# Designing a nanobody against ribosome-binding factor A

The target, ribosome-binding factor A: MNWRSDKLKSMFLEELNMVISKREDLKEIAFFTITDVELIDEGKILNVYFSVYDTKEKLNEKIEILTAKLNEISNEIKGKIRKRIRTKFVPNIVFKYDNTPDRASRIEEIFKKINSKYSY

The starting nanobody, numbered sequentially like the target: EVQLVESGGGVVQPGGSLRLSCVASRITYPIKTWAWYRQTPGNQRDWLATILRSGSTYYADSVKGRFTVSRDNAKNTVYLQMNSLRPEDTALYYCRDNNNDYWGQGTLVTVSS

Computed backbone of the complex, before any changes:
């Protein structure tokens, strides 16, 4: 139960990062990372959470664009993961923005400090 | 010293349409990704639409289905077609070079009866 869930979570995270890291078109949109995955609907759906690193003013744009693009290519990503894991069953993938307050707040502070140094 | 200039703003009645343009000048390279934002007094600028180098377009929920972004690379120009305008669309509209964080001066759109 916890053992199996943790191993499965780690396996999906590793393969998602491998597949996504090769996508130059995603890098054009934003600086982002996969933060978590979660199996729901009796294992039929894999929610994939991501976080974006940018200033507050630009976050909404980057989040909207990345969410749309990632979900547009989710079947392609599923297919690549299926080949790498060599299993008949890979859940449908849904990408969602990770809105964890502490993480988002800290990232905004870091980018504010960087930008203020170069505002002169 | 890139310069972005918006135009096409004006006064229109609710339900009306306007087409905004933004021309880039003094560029040494083509702008890859264009965006449109708008701002009301006392608020931060709100994202509206983005068009990527590939031509793919993305919209904020508040304008999806009513606004259309397009580009003409030969003219270094981005457009925003605004249909079914509402009083809450009244704002100063800005274009942006997303890759280099350049902004235009803005063009005012007023939607009122």
């Amino acid at each position: 139960m916890n053992w199996r869930s943790d191993k499965l979570k780690s396996m999906f995270l590793e393969e998602l990062n491998m597949v996504i890291s090769k996508r130059e078109d995603l890098k054009e949109i934003a600086f982002f990372t996969i933060t978590d995955v979660e199996l729901i609907d009796e294992g039929k759906i894999l929610n994939v959470y991501f976080s974006v690193y940018d200033t507050k003013e630009k976050l909404n744009e980057k989040i909207e664009i990345l969410t749309a693009k990632l979900n547009e290519i989710s079947n392609e990503i599923k297919g690549k993961i299926r080949k790498r894991i060599r299993t008949k069953f890979v859940p449908n993938i849904v990408f969602k923005y990770d809105n964890t307050p502490d993480r988002a707040s800290r990232i905004e502070e870091i980018f504010k400090k960087i930008n203020s140094k170069y505002s002169y | 010293e890139v310069q972005l200039v918006e135009s096409g703003g004006g006064v229109v009645q609710p339900g009306g349409s306007l087409r905004l343009s933004c021309v880039a000048s003094r560029i040494t390279y083509p702008i890859k990704t264009w965006a449109w934002y708008r701002q009301t007094p006392g608020n931060q600028r709100d994202w509206l639409a983005t068009i990527l180098r590939s031509g793919s377009t993305y919209y904020a929920d508040s304008v999806k289905g009513r606004f259309t972004v397009s580009r003409d690379n030969a003219k270094n120009t981005v457009y925003l077609q605004m249909n079914s305008l509402r009083p809450e669309d009244t704002a100063l509209y800005y274009c942006r070079d997303n890759n280099n964080d350049y902004w235009g001066q803005g063009t005012l759109v007023t939607v009122s009866s």

Nothing here is measured in a lab: every structure and every outcome is a computational prediction.

## 1. D101Y

Problem: The binder's Asp101, in CDR3, grazes target Lys58. With D101Y, would you expect a stronger or weaker binder?

Solution: Weaker, by prediction, with no reliable pose. Tyrosine removes a negative charge near the lysine, which may matter even without close contact.

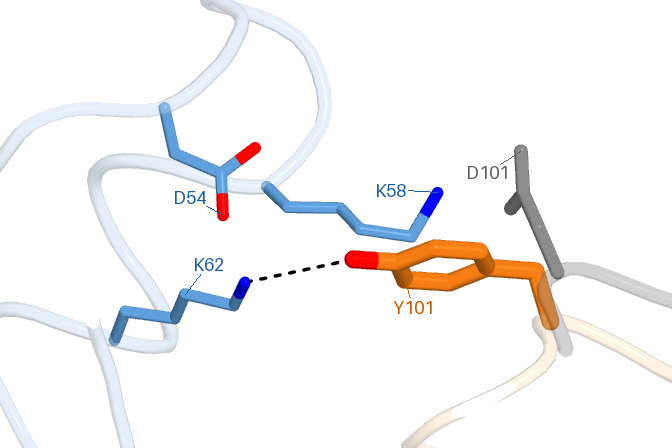
D101Y near target Lys58 and Lys62, with the old side chain gray, the new one orange and target residues blue. In every panel, a dashed line is a polar contact in that particular model; the text goes by what most predictions agree on, which may be fewer bonds.

## 2. Y58E and N98D

Problem: The binder's Tyr58, in CDR2, rests against target Ile65 and Ala68, while its Asn98, in CDR3, hydrogen-bonds to target Glu61. Do Y58E and N98D give better predicted affinity than the parent sequence has?

Solution: No, much poorer, and the placement becomes uncertain. Glutamate probably suits the nonpolar patch badly, and aspartate may repel Glu61; either could be responsible.

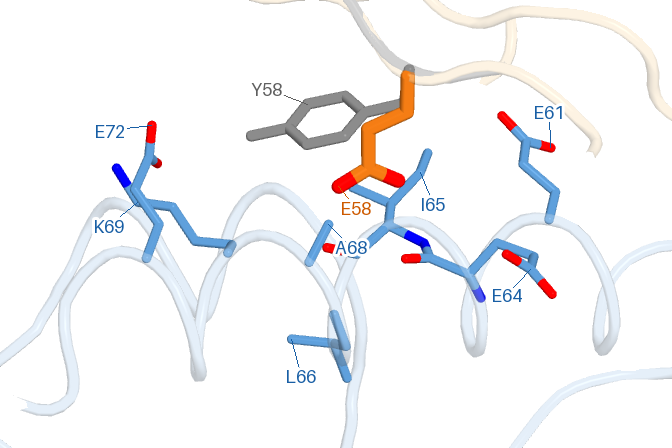
Y58E laid onto the earlier pose, near target Ile65 and Ala68.

## 3. Y58W

Problem: Y58W keeps an aromatic ring at the binder position covering target Ile65 and Ala68. Can you tell whether it improves or worsens modelled binding?

Solution: It worsens it greatly, leaving no dependable pose. With glutamate also faring badly, the patch seems to suit tyrosine's particular size and shape.

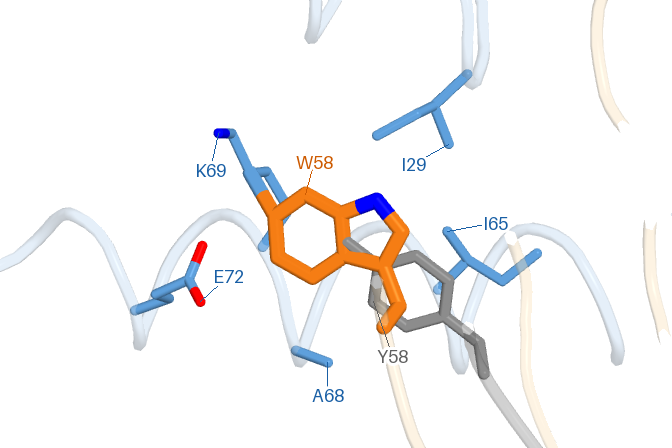
Y58W beside target Ile65 and Ala68.

## 4. L52D

Problem: The binder's Leu52, in CDR2, has no consistent target contact. We need a predicted binder at least as good as the parent sequence. Does L52D clear that bar?

Solution: Yes, it roughly matches it, but in a different pose. Asp52 hydrogen-bonds to target Asn47 and forms a salt bridge with target Lys96, packing against it. These contacts bring no clear gain, so the parent sequence stays.

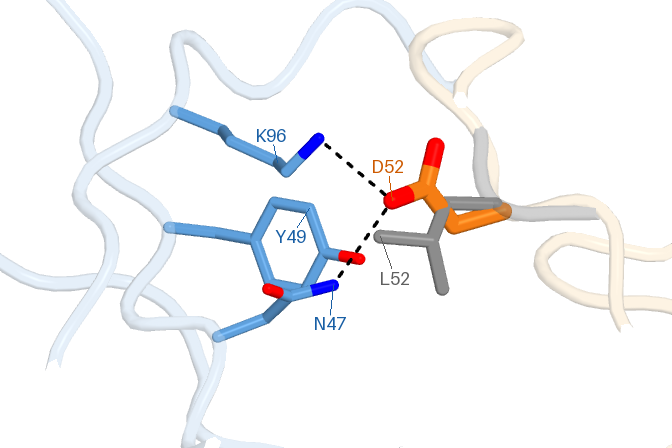
L52D near target Asn47, Tyr49 and Lys96, with the old binder laid onto the new pose.

## 5. T33V

Problem: The binder's Thr33, in CDR1, hydrogen-bonds to target Glu28. Would you predict that T33V makes a stronger or weaker binder?

Solution: Weaker, and the binder cannot be placed with confidence. Valine has threonine's shape without its hydroxyl, so it probably loses the bond and is too short to gain anything in exchange.

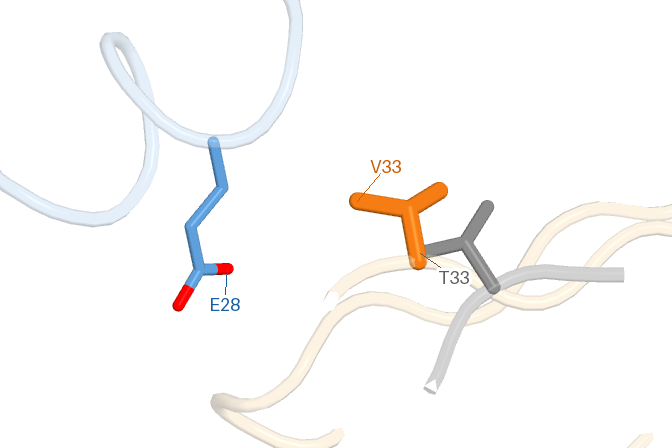
T33V beside target Glu28.

## 6. A35T and R53L

Problem: The binder's Ala35, in CDR1, brushes target Glu61, and its Arg53, in CDR2, brushes target Glu28. Do A35T and R53L raise the computed affinity?

Solution: No, it drops sharply, and no trustworthy pose emerges. Threonine may crowd Glu61, or leucine may forfeit a useful attraction to Glu28, though such faint contacts explain little.

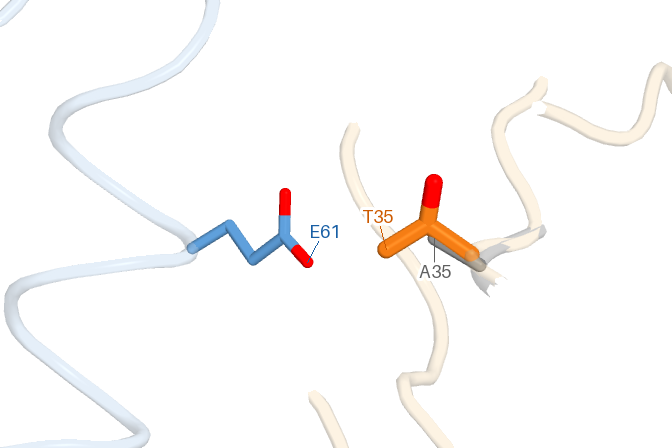
A35T laid onto the earlier pose, beside target Glu61.

## 7. R53E and N98T

Problem: R53E reverses the binder's charge near target Glu28, and N98T replaces an asparagine bonded to target Glu61. Does the pair improve or worsen predicted binding?

Solution: It worsens it greatly, with no reliable placement. Two glutamates may repel each other, and branched threonine may fit poorly beside Glu61. The effects cannot be separated.

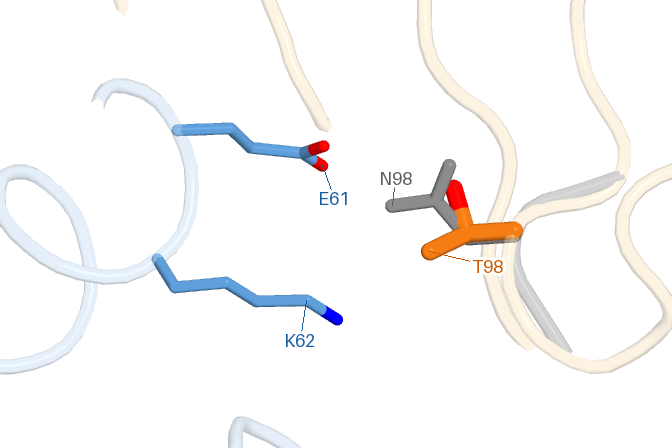
N98T laid onto the earlier pose, near target Glu61 and Lys62.

## 8. T50Y

Problem: The binder's Thr50, in CDR2, hydrogen-bonds to target Glu61 and lies against target Ile65. Is T50Y predicted to be at least as good as the parent sequence?

Solution: No, it falls far short, and its pose is uncertain. Tyrosine keeps a hydroxyl but carries it on a large ring, probably too bulky for this spot.

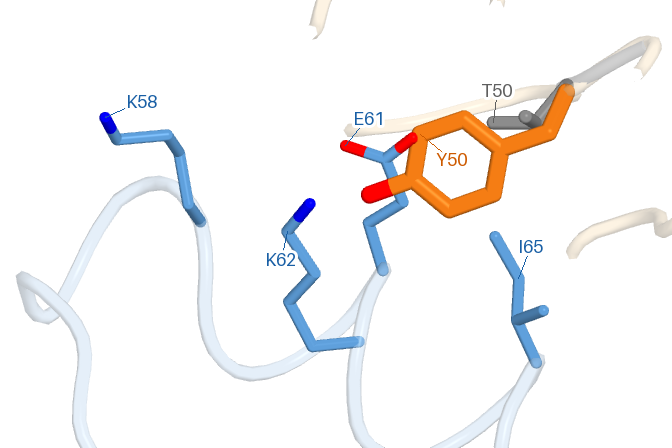
T50Y laid onto the earlier pose, near target Glu61 and Ile65.

## 9. T33M and N98S

Problem: The binder's Thr33 and Asn98 hydrogen-bond to target Glu28 and Glu61, respectively. With T33M and N98S, would you expect a stronger or weaker binder?

Solution: Stronger, by prediction, and this becomes the parent sequence. Met33 gives up the Glu28 bond but packs against target Ile29 and Glu61, while Ser98 preserves the bond to Glu61. Methionine's reach may supply what valine could not, although neither substitution is tested alone.

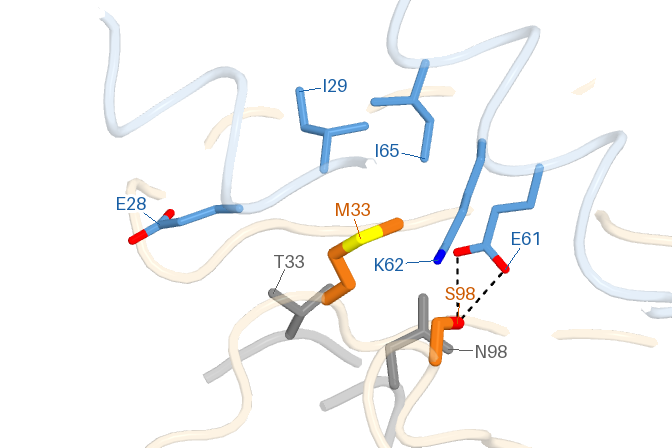
T33M and N98S near target Glu28, Ile29 and Glu61.

## 10. S98L

Problem: The binder's Ser98 now holds a hydrogen bond to target Glu61. Does S98L give better modelled affinity than the parent sequence has?

Solution: No, far poorer, with no dependable pose. Leucine's side chain cannot donate a hydrogen bond and likely presses nonpolar bulk against the carboxylate.

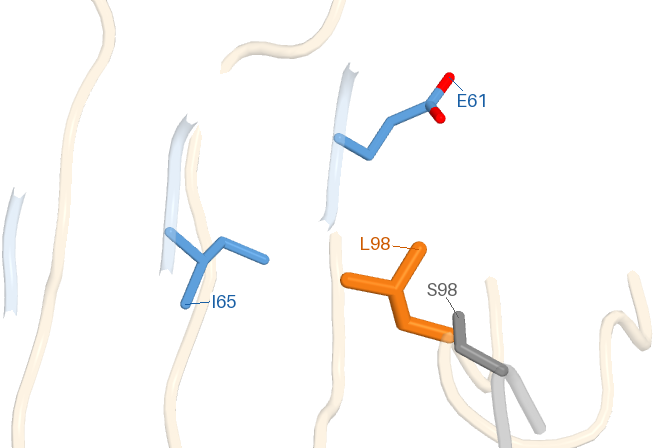
S98L near target Glu61 and Ile65.

## 11. R96W and S98N

Problem: The binder's Arg96, in CDR3, forms a salt bridge with target Glu61 but also lies against the like-charged target Lys58. Its Ser98 bonds to Glu61. Do R96W and S98N improve or worsen predicted binding?

Solution: They worsen it greatly, leaving the placement unresolved. Asparagine is tolerated in the starting design, so tryptophan's rigid bulk is the likelier cause, though this remains an inference.

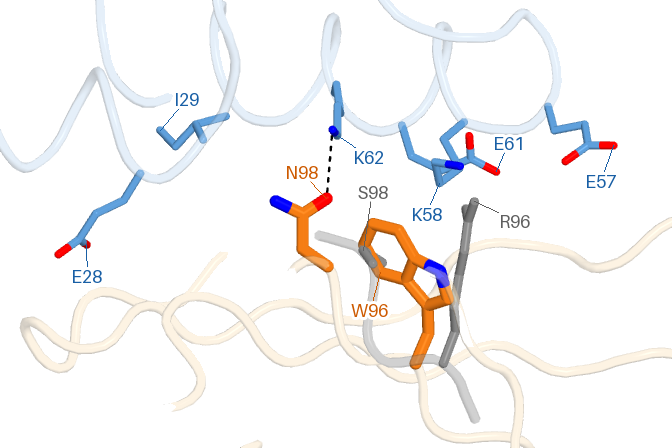
R96W and S98N near target Lys58 and Glu61.

## 12. R53K and R96G

Problem: In the parent sequence, the binder's Arg53 forms a salt bridge with target Glu28, and its Arg96 forms one with target Glu61 while touching target Lys58. Does a variant with R53K and R96G at least equal its predicted affinity?

Solution: Yes, and surpasses it, becoming the parent sequence. Neither new residue holds a steady target contact, and the binder's Met33 and Tyr37 stop packing against Glu61, as does its Leu52 against target Ile29.

However, CDR3 gains elsewhere: Asn99 hydrogen-bonds to target Lys62, Asn100 makes a backbone hydrogen bond with Lys58, and Asp101 forms a salt bridge with Lys58. Removing Arg96 plausibly relieves repulsion and lets the loop approach, but R53K may contribute too.

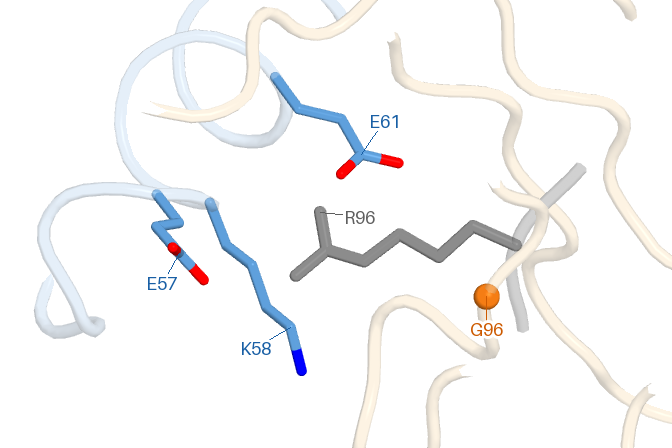
R96G near target Glu57, Lys58 and Glu61.

## 13. S98R and N99P

Problem: The binder's Ser98 hydrogen-bonds to target Glu61 and, through a backbone bond, to target Lys58. Its Asn99 bonds to target Lys62 and the backbone of target Glu28. Would you predict that S98R with N99P binds more strongly or more weakly?

Solution: Much more weakly, with no reliable pose. Arginine brings bulk and positive charge near two lysines, while proline removes hydrogen-bond donors and constrains the loop. Either could disrupt this network.

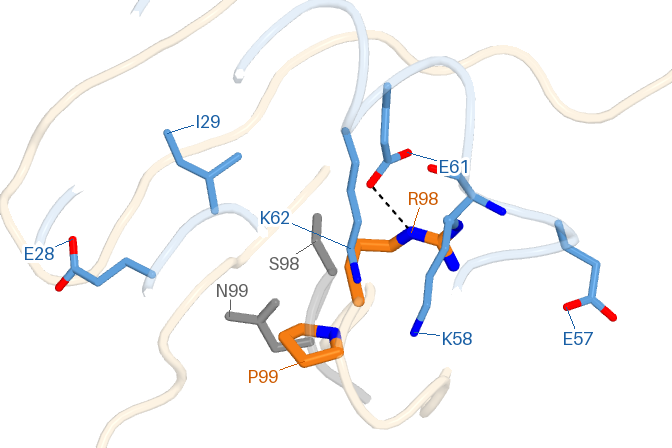
S98R and N99P near target Glu28, Lys58, Glu61 and Lys62.

## 14. Y59E and D97Y

Problem: The binder's Tyr59, in CDR2, makes no lasting target contact, and its Asp97, in CDR3, only skims target Lys58. Do Y59E and D97Y give better computed affinity?

Solution: No, much poorer, and the pose is uncertain. Direct contacts do not explain this; one or both original residues may support the shape of the loops.

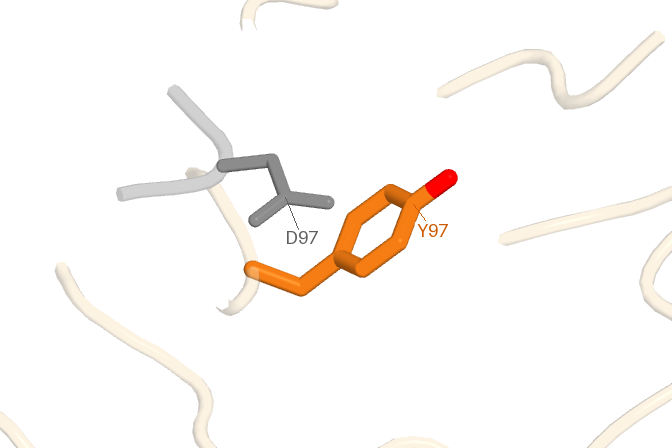
D97Y, with no target residue close enough to draw.

## 15. Y59G and D97G

Problem: Y59G and D97G strip the side chains from those same two binder positions, which have little or no target contact. Does this improve or worsen modelled binding?

Solution: It worsens it. Gly59 grazes target Glu64 and Gly97 makes a backbone hydrogen bond to target Lys58, yet the parent sequence stays. Added loop flexibility may outweigh these contacts.

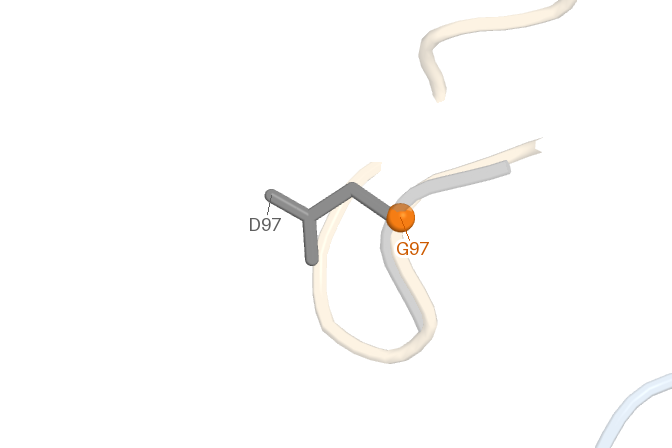
D97G, with no target residue near enough to show.

## 16. P30I

Problem: The binder's Pro30, in CDR1, has no consistent target contact. We again need a predicted binder at least as good as the parent sequence. Does P30I clear that bar?

Solution: Yes, and surpasses it, so it is kept. Ile30 has no steady contact either, but the binder's Met33 and Tyr37 regain packing against target Glu61, and its Trp47 now meets target Asn60. The backbone bond between binder Asn100 and target Lys58 disappears. Replacing the rigid proline may let CDR1 settle differently.

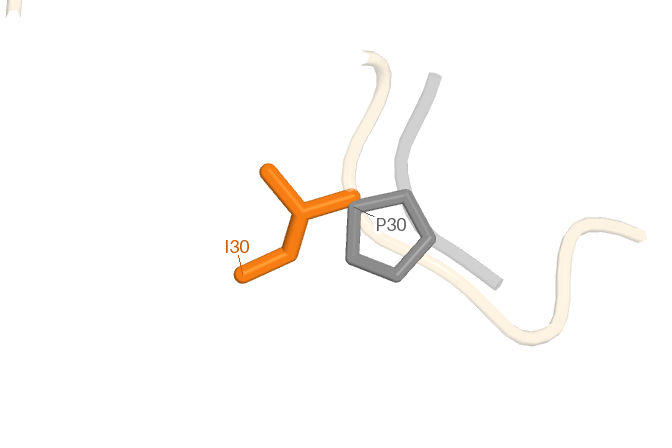
P30I, with no target residue within drawing range.

## What the predictions favor

The best design carries P30I, T33M, R53K, R96G and N98S. Its predicted binding is far better than the starting design's, and its interface is modelled with moderate confidence.

Final sequence: EVQLVESGGGVVQPGGSLRLSCVASRITYIIKMWAWYRQTPGNQRDWLATILKSGSTYYADSVKGRFTVSRDNAKNTVYLQMNSLRPEDTALYYCGDSNNDYWGQGTLVTVSS

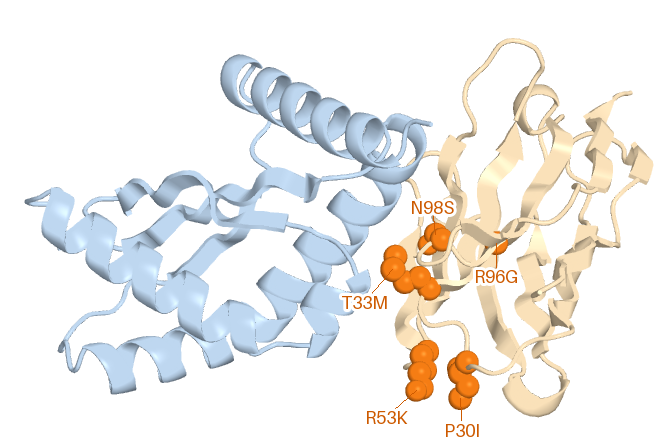
The final complex, with the target pale blue, the binder pale orange and the side chains that differ from the start as orange spheres.

The predictions favor surrounding target Glu61, on a helical face, with hydrogen-bond donors: the binder's framework Tyr37 and its small Thr50 and Ser98. Nonpolar packing comes from binder Met33 against target Ile29, Glu61 and Lys62, from Trp47 against target Asn60, Glu61 and Glu64, and from Leu52 and Tyr58 against target Ile65, with Tyr58 also covering Ala68.

Complementary charges complete the modelled interface. Binder Lys32 pairs with target Glu28, binder Lys64 with target Glu64, and binder Asp101 with target Lys58, while binder Asn99 bonds to the Glu28 backbone.

On the binder, the predictions discourage bulk at positions 50 and 98, valine at 33, and replacing Tyr58 or Asp101. Less certainly, since the evidence comes from paired substitutions, they favor glycine at 96, a positive charge at 53, and keeping Tyr59 and Asp97. They also prefer isoleucine to proline at 30, where the benefit appears to be indirect.